Biochemist: What is the target, and where does the binder sit?

Structural biologist: It is a bacterial DinB family protein. A 63-residue, three-helix minibinder lies across a largely hydrophobic patch of its helices and a neighbouring loop.

Biochemist: Here is the target sequence: MASPQTPLELIAGQLDWANTNINNNLDFIPDDKLDWKPAPEAKSVLEIINHAAATVNMFTLVAAGKPQTQLVPVTNREDAKALVTQIVGAHKEAIKNLDPSELGKMVELPIGPAPLSMVAGIPVVELVNHHGQITYIQTLLGDTQSHLVLG

And the starting binder: MEFSEEELRVFYEFLQIVIRNGGDPRAAKALREFARELVKKYPDLSPRFISFLENLIRYIAEN

Predicted starting complex, target first:
């Protein structure tokens, strides 16, 4: 990975890390287990992906100052990979286009107001947390091997 | 701005900690535990910033 020089460049690299590892881990969940729920109240891998993408999309649109939109849920591995890549790419583009003079601008979020400089990073927490949920499901299915792509 | 420069740096450090510990079940640690350790490290963080981190973690866990 290149040596990021600004907070937003560091965030972009963290989003790339998340995209790479989610995409790789999807290859280690069997096709017939992508919809498997570990418990009645838990999410399947596909539900996790669709949920995480919707959440990242919301923060991307807040950062870009654009109206909220709905994403179409994906139902298979290849579409799930493409969706994560798409929403990571969109968020990276949105934060790249932020005017540096506006990074302190407070925006309203469901969790309270925050400056755009912090809003830019919230998707990192979302994606990495849900990557961890996917690896936990992998373990529950009997695959205890780490599949992390280390930099 | 509402949060201090130190608080912004702490938030970015939180992101680094999340990345280092994310994803591997054998190394996984709850987001709340990461935040708690970080808050101990920086005793001058405002209650408003700490509350924001707690709200963020709850939001992510519930969604």
């Amino acid at each position: 990975m290149a040596s990021p020089q600004t907070p937003l460049e560091l965030i972009a690299g963290q989003l790339d890390w998340a995209n790479t590892n989610i995409n790789n881990n999807l290859d280690f969940i069997p096709d017939d287990k992508l919809d498997w729920k570990p418990a009645p109240e838990a999410k399947s891998v596909l539900e996790i992906i669709n949920h995480a993408a919707a959440t990242v999309n919301m923060f991307t649109l807040v950062a870009a100052g654009k109206p909220q939109t709905q994403l179409v849920p994906v139902t298979n591995r290849e579409d799930a990979k493409a969706l994560v890549t798409q929403i990571v790419g969109a968020h990276k583009e949105a934060i790249k286009n932020l005017d540096p003079s506006e990074l302190g601008k407070m925006v309203e979020l469901p969790i309270g107001p925050a400056p755009l400089s912090m809003v830019a990073g919230i998707p990192v927490v979302e994606l990495v947390n849900h990557h961890g949920q996917i690896t936990y499901i992998q373990t529950l299915l009997g695959d205890t091997q780490s599949h992390l792509v280390l930099g | 701005m509402e949060f201090s420069e130190e608080e912004l740096r702490v938030f970015y450090e939180f992101l680094q900690i999340v990345i280092r510990n994310g994803g591997d079940p054998r190394a996984a640690k709850a987001l709340r535990e990461f935040a708690r350790e970080l808050v101990k490290k920086y005793p001058d963080l405002s209650p408003r910033f700490i509350s924001f981190l707690e709200n963020l973690i709850r939001y992510i866990a519930e969604n």

Structural biologist: The site centres on the target's helix from Ser117 to Tyr136, flanked by Ile111, Trp17 and His51. Every structure and outcome here comes from computational prediction, with nothing measured in an assay.

Biochemist: The binder's loop residue Pro25 rests against the target's Tyr136. Is isoleucine in place of Pro25 likely to strengthen binding?

Structural biologist: No, it probably weakens it. Isoleucine still touches Tyr136, so the contacts don't explain the loss. Proline's ring restricts the backbone and may help shape this loop.

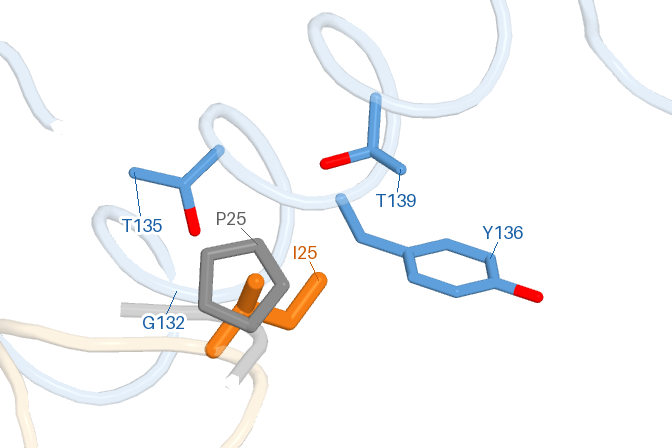
Isoleucine in place of Pro25 near the target's Thr135 and Tyr136, with the old side chain gray, the new one orange and target residues blue. Here and below, any dashes link polar atoms that lie close in one sampled model; the text goes by what most predictions agree on, which may be fewer bonds.

Biochemist: Take tyrosine in place of Leu8, methionine in place of Ile19, lysine in place of Asp24 and alanine in place of Leu31. On the target, Leu8 touches Met118; Ile19 touches Gln14, Trp17, Val124 and Val128; Asp24 grazes Thr135; and Leu31 touches Val125 and Asn129. Any binding penalty?

Structural biologist: Yes, a large predicted penalty. Tyr8 adds the target's Pro115, but Met19 misses Val128 and Ala31 loses both partners. Thinner packing on that helix may be responsible, though no change is isolated.

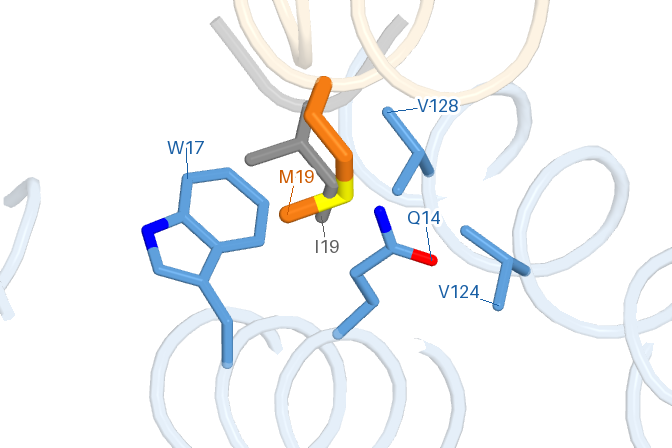
Methionine in place of Ile19, with the target's Gln14, Trp17, Val124 and Val128.

Biochemist: Phe11 covers the target's Met118 and Gly121, Val18 meets its Val128, and Arg26 has no steady partner. Are isoleucine in place of Phe11, methionine in place of Val18, glycine in place of Ile19 and histidine in place of Arg26 likely to be harmful?

Structural biologist: Yes, likely very harmful. No reliable binding arrangement emerges. Glycine removes a well-packed side chain and tends to destabilise helices, making it one suspect.

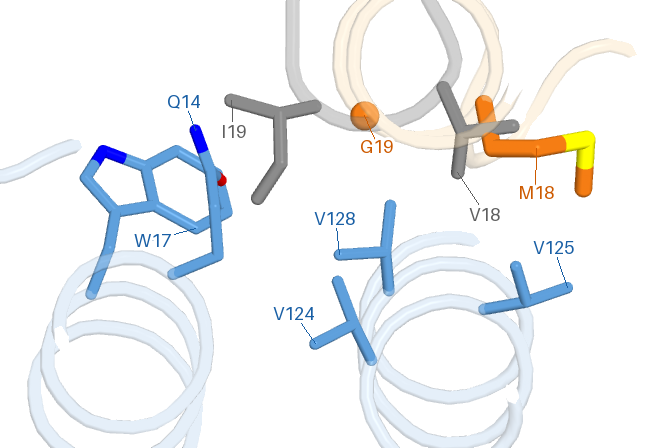
Glycine in place of Ile19 and methionine in place of Val18, near the target's Trp17, Val124 and Val128.

Biochemist: The binder's Asn63 leans on the target's His51, and its backbone hydrogen-bonds to Lys43 and His51. How does serine in place of Asn63 change affinity?

Structural biologist: It probably leaves it unchanged. The serine side chain takes over the bond to His51, an apparently even trade. Elsewhere, Ile19 loses the target's Val128 and Gly23 its bond to Thr135. The starting design remains the running best.

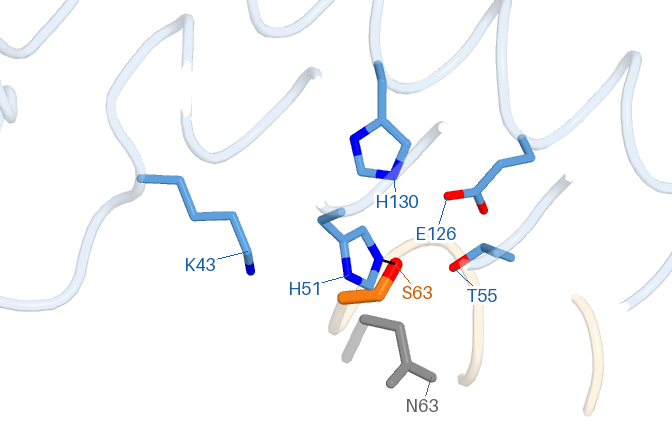
Serine in place of Asn63, beside the target's Lys43 and His51.

Biochemist: On the target, Phe14 touches Val125, Asn55 touches Ile111, and Tyr59 touches Phe59, Pro110 and Ile111. Do tyrosine in place of Phe14, leucine in place of Asn55, histidine in place of Tyr59 and alanine in place of Asn63 reduce affinity?

Structural biologist: Yes, the predicted drop is steep. The binder's placement becomes uncertain, so I can't trace the loss to any contact.

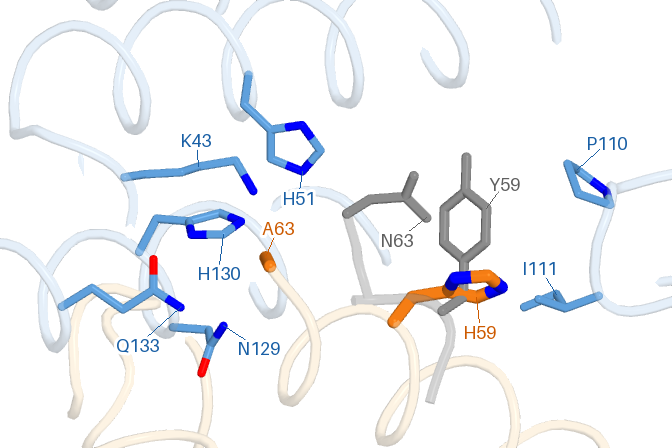
Histidine in place of Tyr59 and alanine in place of Asn63, overlaid on the earlier pose near the target's Ile111 and His51.

Biochemist: How does leucine in place of Pro25, the neighbour of the target's Tyr136, compare with the running best?

Structural biologist: It falls short in predicted affinity. Leucine finds no steady contact. Since isoleucine also loses ground, proline's shape probably matters more than hydrophobic bulk.

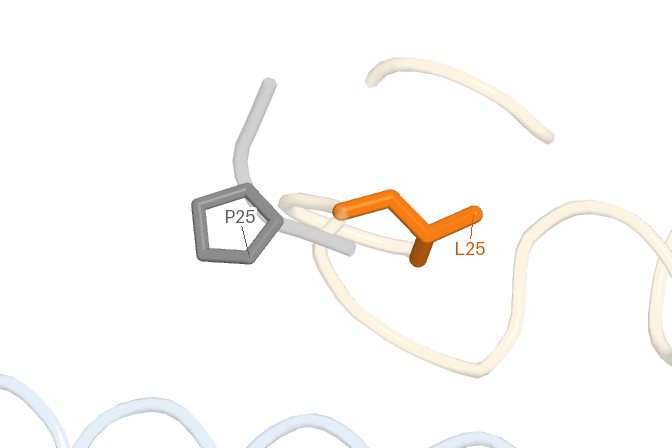
Leucine in place of Pro25, with the old binder overlaid on the new pose and no target residue close enough to draw.

Biochemist: On the target, Leu15 touches Ile11 and Gly121, Leu56 touches Ile111 and Ile122, and Gly23's backbone bonds to Thr135. Are histidine in place of Leu15, threonine in place of Ile19, threonine in place of Gly23 and valine in place of Leu56 likely to strengthen binding?

Structural biologist: No, they probably weaken it greatly, leaving no trustworthy pose. Polar groups at 15 and 19 plausibly suit that greasy surface poorly.

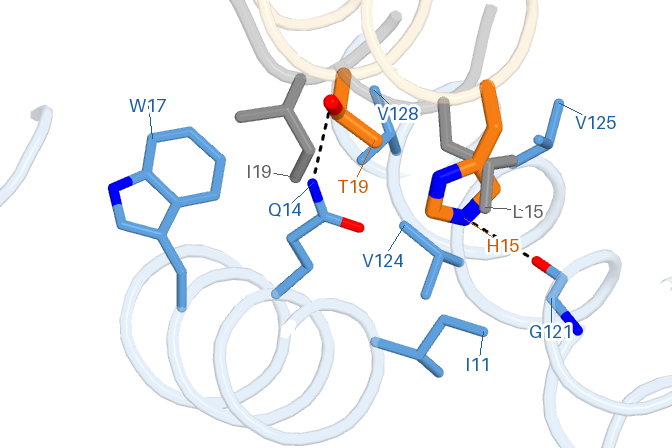
Histidine in place of Leu15 and threonine in place of Ile19, near the target's Ile11, Trp17 and Val124.

Biochemist: Met1 has no steady partner, Glu2 touches the target's Met106, and Ile60 its Val125 and Asn129. Any penalty from serine in place of Met1, aspartate in place of Glu2, valine in place of Ile60 and serine in place of Asn63?

Structural biologist: None; it's a predicted bonus, and this mutant becomes the running best. Ser1 forms a backbone-to-backbone hydrogen bond with the target's Gly104, and Asp2 keeps Met106. Val60 adds packing on Glu126 and a backbone bond to Asn129. Ser63 alone looks neutral, so the gain probably involves the other changes.

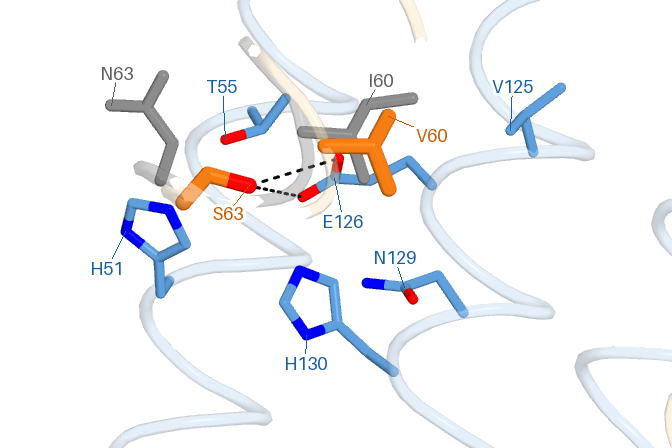
Valine in place of Ile60 and serine in place of Asn63, with the target's His51, Glu126 and Asn129.

Biochemist: Phe3 lies on the target's Pro115 and Met118. Are tyrosine in place of Phe3, valine in place of Ile19, isoleucine in place of Leu31 and tyrosine in place of Leu56 likely to be harmful?

Structural biologist: Yes, likely severely so, with no dependable complex. Tyrosine may be too bulky at 56, against the target's Ile111 and Ile122, but that is a guess.

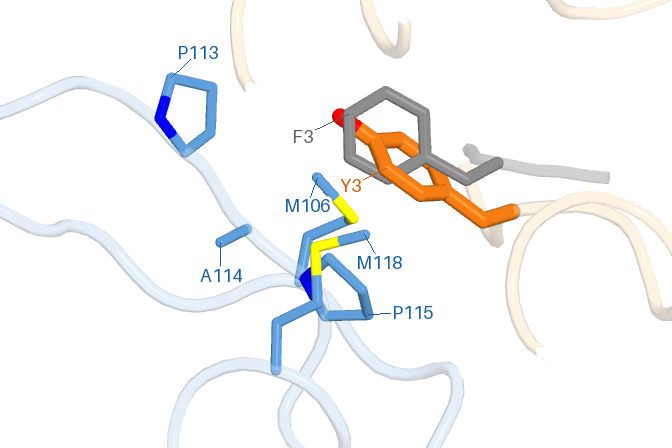
Tyrosine in place of Phe3, near the target's Pro115 and Met118.

Biochemist: Ala27, in the binder's second helix, makes no lasting contact. How does serine in place of Ala27 change affinity?

Structural biologist: It probably raises it, and Ser27 joins the running best. It packs against the target's Asn129 and hydrogen-bonds to both its side chain and backbone, while Gly23 regains Thr135. A small hydroxyl seems to satisfy polar groups that alanine cannot.

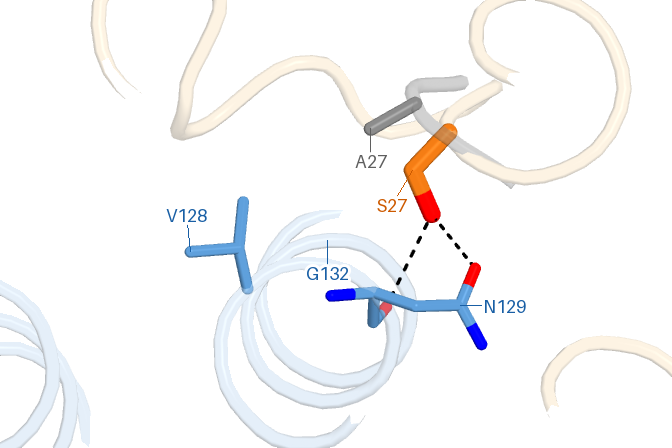
Serine in place of Ala27, beside the target's Val128, Asn129 and Gly132.

Biochemist: Gly22 skims the target's Trp17, Val128 and Leu148, and Asp24 its Gly132 and Thr135. Do valine in place of Leu15, asparagine in place of Gly22, threonine in place of Asp24 and leucine in place of Tyr59 reduce affinity?

Structural biologist: Yes, sharply, by prediction. Val15 shifts from the target's Ile11 and Gly121 to Val124 and Val125, and Leu59 loses Pro110. Asn22 meets Trp17, which Ile19 gives up. The first helix seems to sit differently.

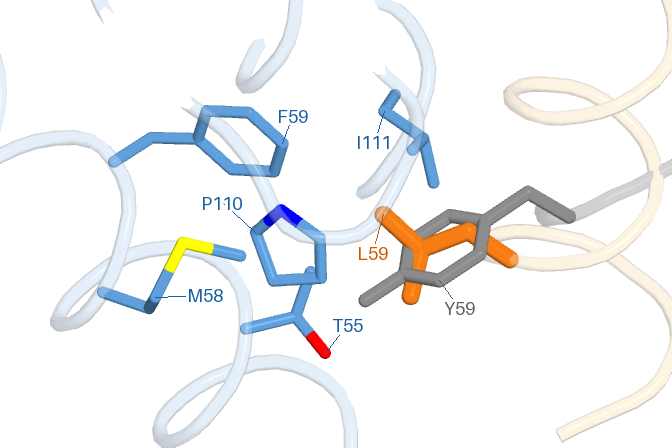
Leucine in place of Tyr59, near the target's Phe59, Pro110 and Ile111.

Biochemist: Ser1 and Gly23 bond to the target's Gly104 and Thr135, while Ile17 and Arg20 lack steady partners. How does a mutant with methionine in place of Ser1, leucine in place of Ile17, glutamate in place of Arg20 and histidine in place of Gly23 compare?

Structural biologist: It is expected to bind less well than the running best. His23 reaches the target's Trp17 and Leu148, but both backbone bonds disappear, which may outweigh that packing.

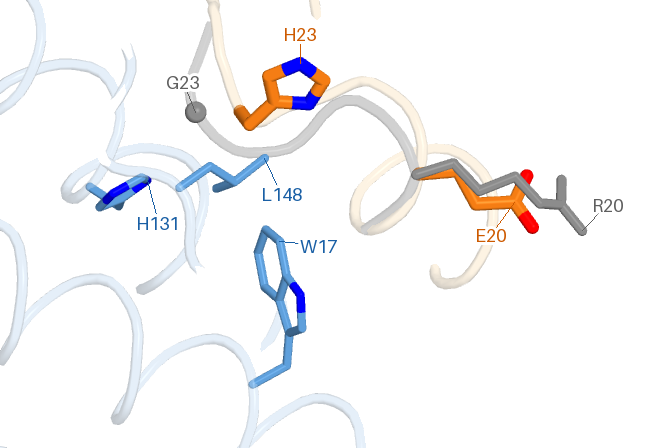
Histidine in place of Gly23 and glutamate in place of Arg20, with the target's Trp17, His131 and Leu148.

Biochemist: Tyr12 touches the target's Pro7 and Ile11 and bonds to its Ser117 backbone. Are phenylalanine in place of Leu8, methionine in place of Phe11, histidine in place of Tyr12 and threonine in place of Gly22 likely to strengthen binding?

Structural biologist: No, they probably weaken it drastically. No convincing pose remains, perhaps because the close fit around the target's Ser117 and Met118 is disturbed.

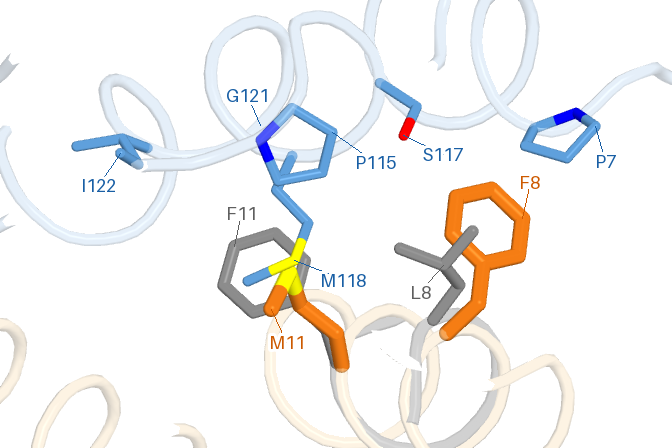
Phenylalanine in place of Leu8 and methionine in place of Phe11, overlaid on the earlier pose near the target's Met118 and Gly121.

Biochemist: Ala61 brushes the target's Asn129 and Gln133, and Ser63 bonds to its Lys43 and His51. Any penalty from lysine in place of Leu56, lysine in place of Tyr59, valine in place of Ala61 and arginine in place of Ser63?

Structural biologist: Yes, a heavy predicted one, and the docking is unreliable. Burying charges against the hydrophobic surface around the target's Ile111 is a plausible cause.

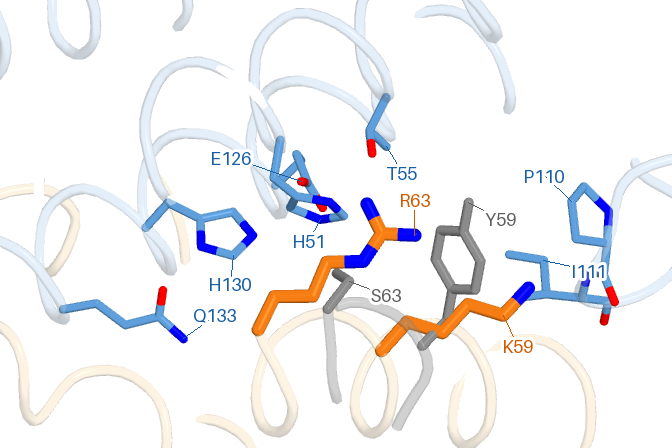
Arginine in place of Ser63 and lysine in place of Tyr59, overlaid on the earlier pose near the target's His51 and Ile111.

Biochemist: Is isoleucine in place of Leu31, which touches the target's Val125 and Asn129, likely to be harmful on its own?

Structural biologist: No, likely neutral. This similarly sized hydrophobe keeps both contacts, so it probably doesn't explain the loss in the earlier mutant containing it. Leu31 stays.

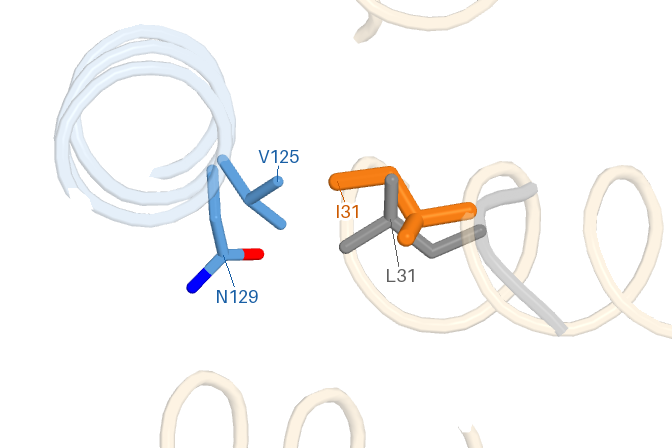
Isoleucine in place of Leu31, against the target's Val125 and Asn129.

Biochemist: Tyr59 lies against the target's Phe59, Pro110 and Ile111. How does phenylalanine in place of Tyr59 change affinity?

Structural biologist: Probably hardly at all. The ring keeps the target's Phe59 and Ile111 and trades Pro110 for Thr55, suggesting that the hydroxyl is dispensable. Tyr59 stays.

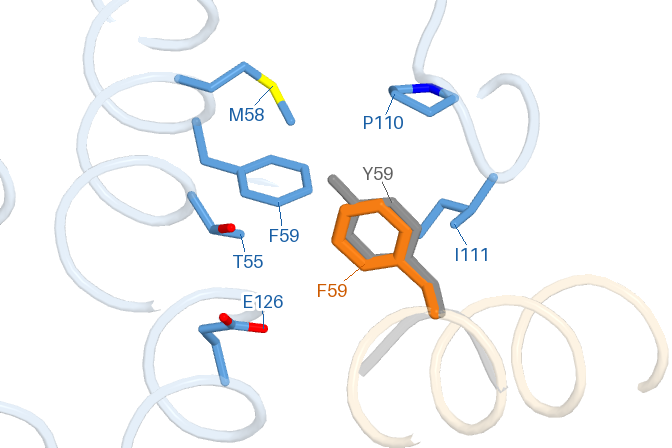
Phenylalanine in place of Tyr59, near the target's Thr55, Phe59 and Ile111.

Biochemist: Ser27 and Val60 both bond to the target's Asn129. Do phenylalanine in place of Ile19, threonine in place of Ser27, threonine in place of Val60 and glutamine in place of Ser63 reduce affinity?

Structural biologist: Yes, the modelled loss is large. Phe19 misses the target's Val124, Thr27 stops bonding to Asn129, and Gln63 stops bonding to Lys43 and His51. Thr60 adds a backbone bond to His130, apparently too little to compensate.

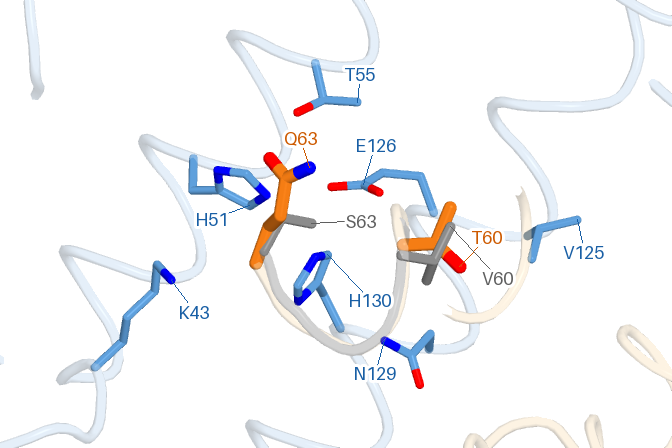
Threonine in place of Val60 and glutamine in place of Ser63, with the target's Lys43, His51, Asn129 and His130.

Biochemist: How does threonine in place of Ser63, the partner of the target's Lys43 and His51, compare with the running best?

Structural biologist: It matches it closely in predicted affinity. Threonine keeps serine's bonds and adds a backbone bond to His51, so either hydroxyl seems to serve. Ser63 stays.

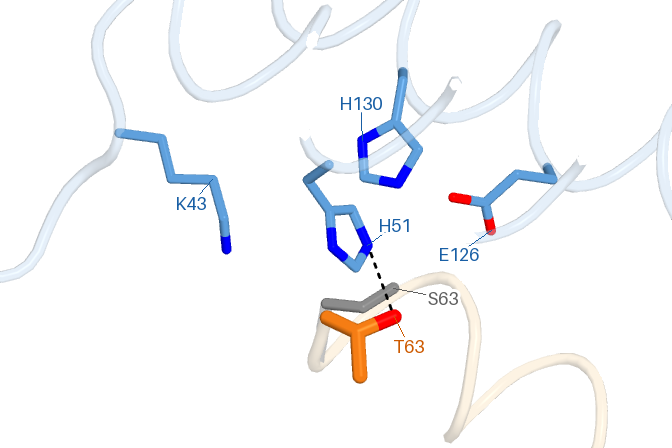
Threonine in place of Ser63, beside the target's Lys43 and His51.

Biochemist: Asp2 touches the target's Met106, and Leu8 its Met118. Are asparagine in place of Asp2, glutamine in place of Leu8, methionine in place of Leu31 and histidine in place of Tyr59 likely to strengthen binding?

Structural biologist: No, probably neutral, so none is kept. Gln8 bonds to the target's Ser117, Met31 adds Val128, and His59 bonds to Glu126. However, His59 loses the target's Phe59 and Pro110, and Ser1 loses Gly104. Gains and losses may cancel.

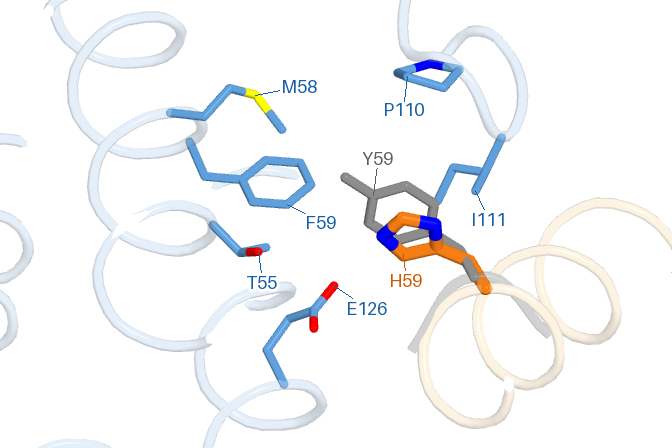
Histidine in place of Tyr59, near the target's Phe59, Ile111 and Glu126.

Biochemist: Which design is best overall?

Structural biologist: The one carrying Ser1, Asp2, Ser27, Val60 and Ser63, predicted to bind far better than the start, with a confidently modelled interface.

Its sequence is: SDFSEEELRVFYEFLQIVIRNGGDPRSAKALREFARELVKKYPDLSPRFISFLENLIRYVAES

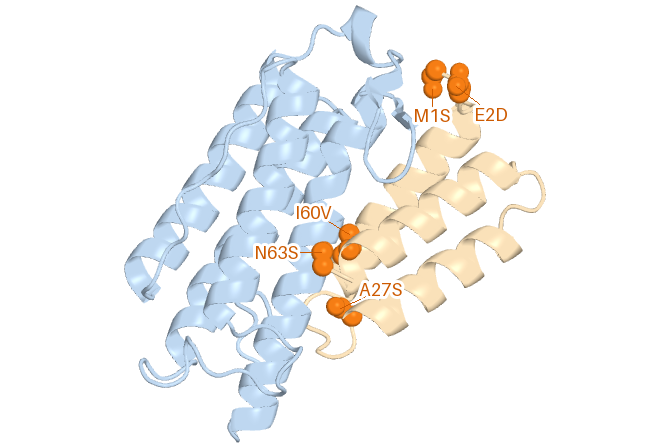
The final complex, with the target pale blue, the binder pale orange and side chains that differ from the start as orange spheres.

Biochemist: What does this target want from a binder?

Structural biologist: The predictions favor a hydrophobic core with small polar residues at its edges. The binder's Phe3, Leu8, Phe11, Phe49 and Phe52 surround the target's Met118. Tyr12, Leu15 and Ile19 cover the patch around its Ile11, Trp17 and Val124, while Phe52, Leu56 and Tyr59 enclose its Ile111. Position 31 accepts leucine or isoleucine, and 59 either tyrosine or phenylalanine.

At the edges, they favor serine at 27 for the target's Asn129, the clearest single gain, along with proline at 25 and serine, threonine or asparagine at 63. Ser1, Gly23 and Val60 supply backbone bonds. Avoid swapping Pro25 for a branched hydrophobe, and be wary of charges at 56 and 59 or of replacing Leu15 or Ile19, though the evidence for those four comes only from combined changes.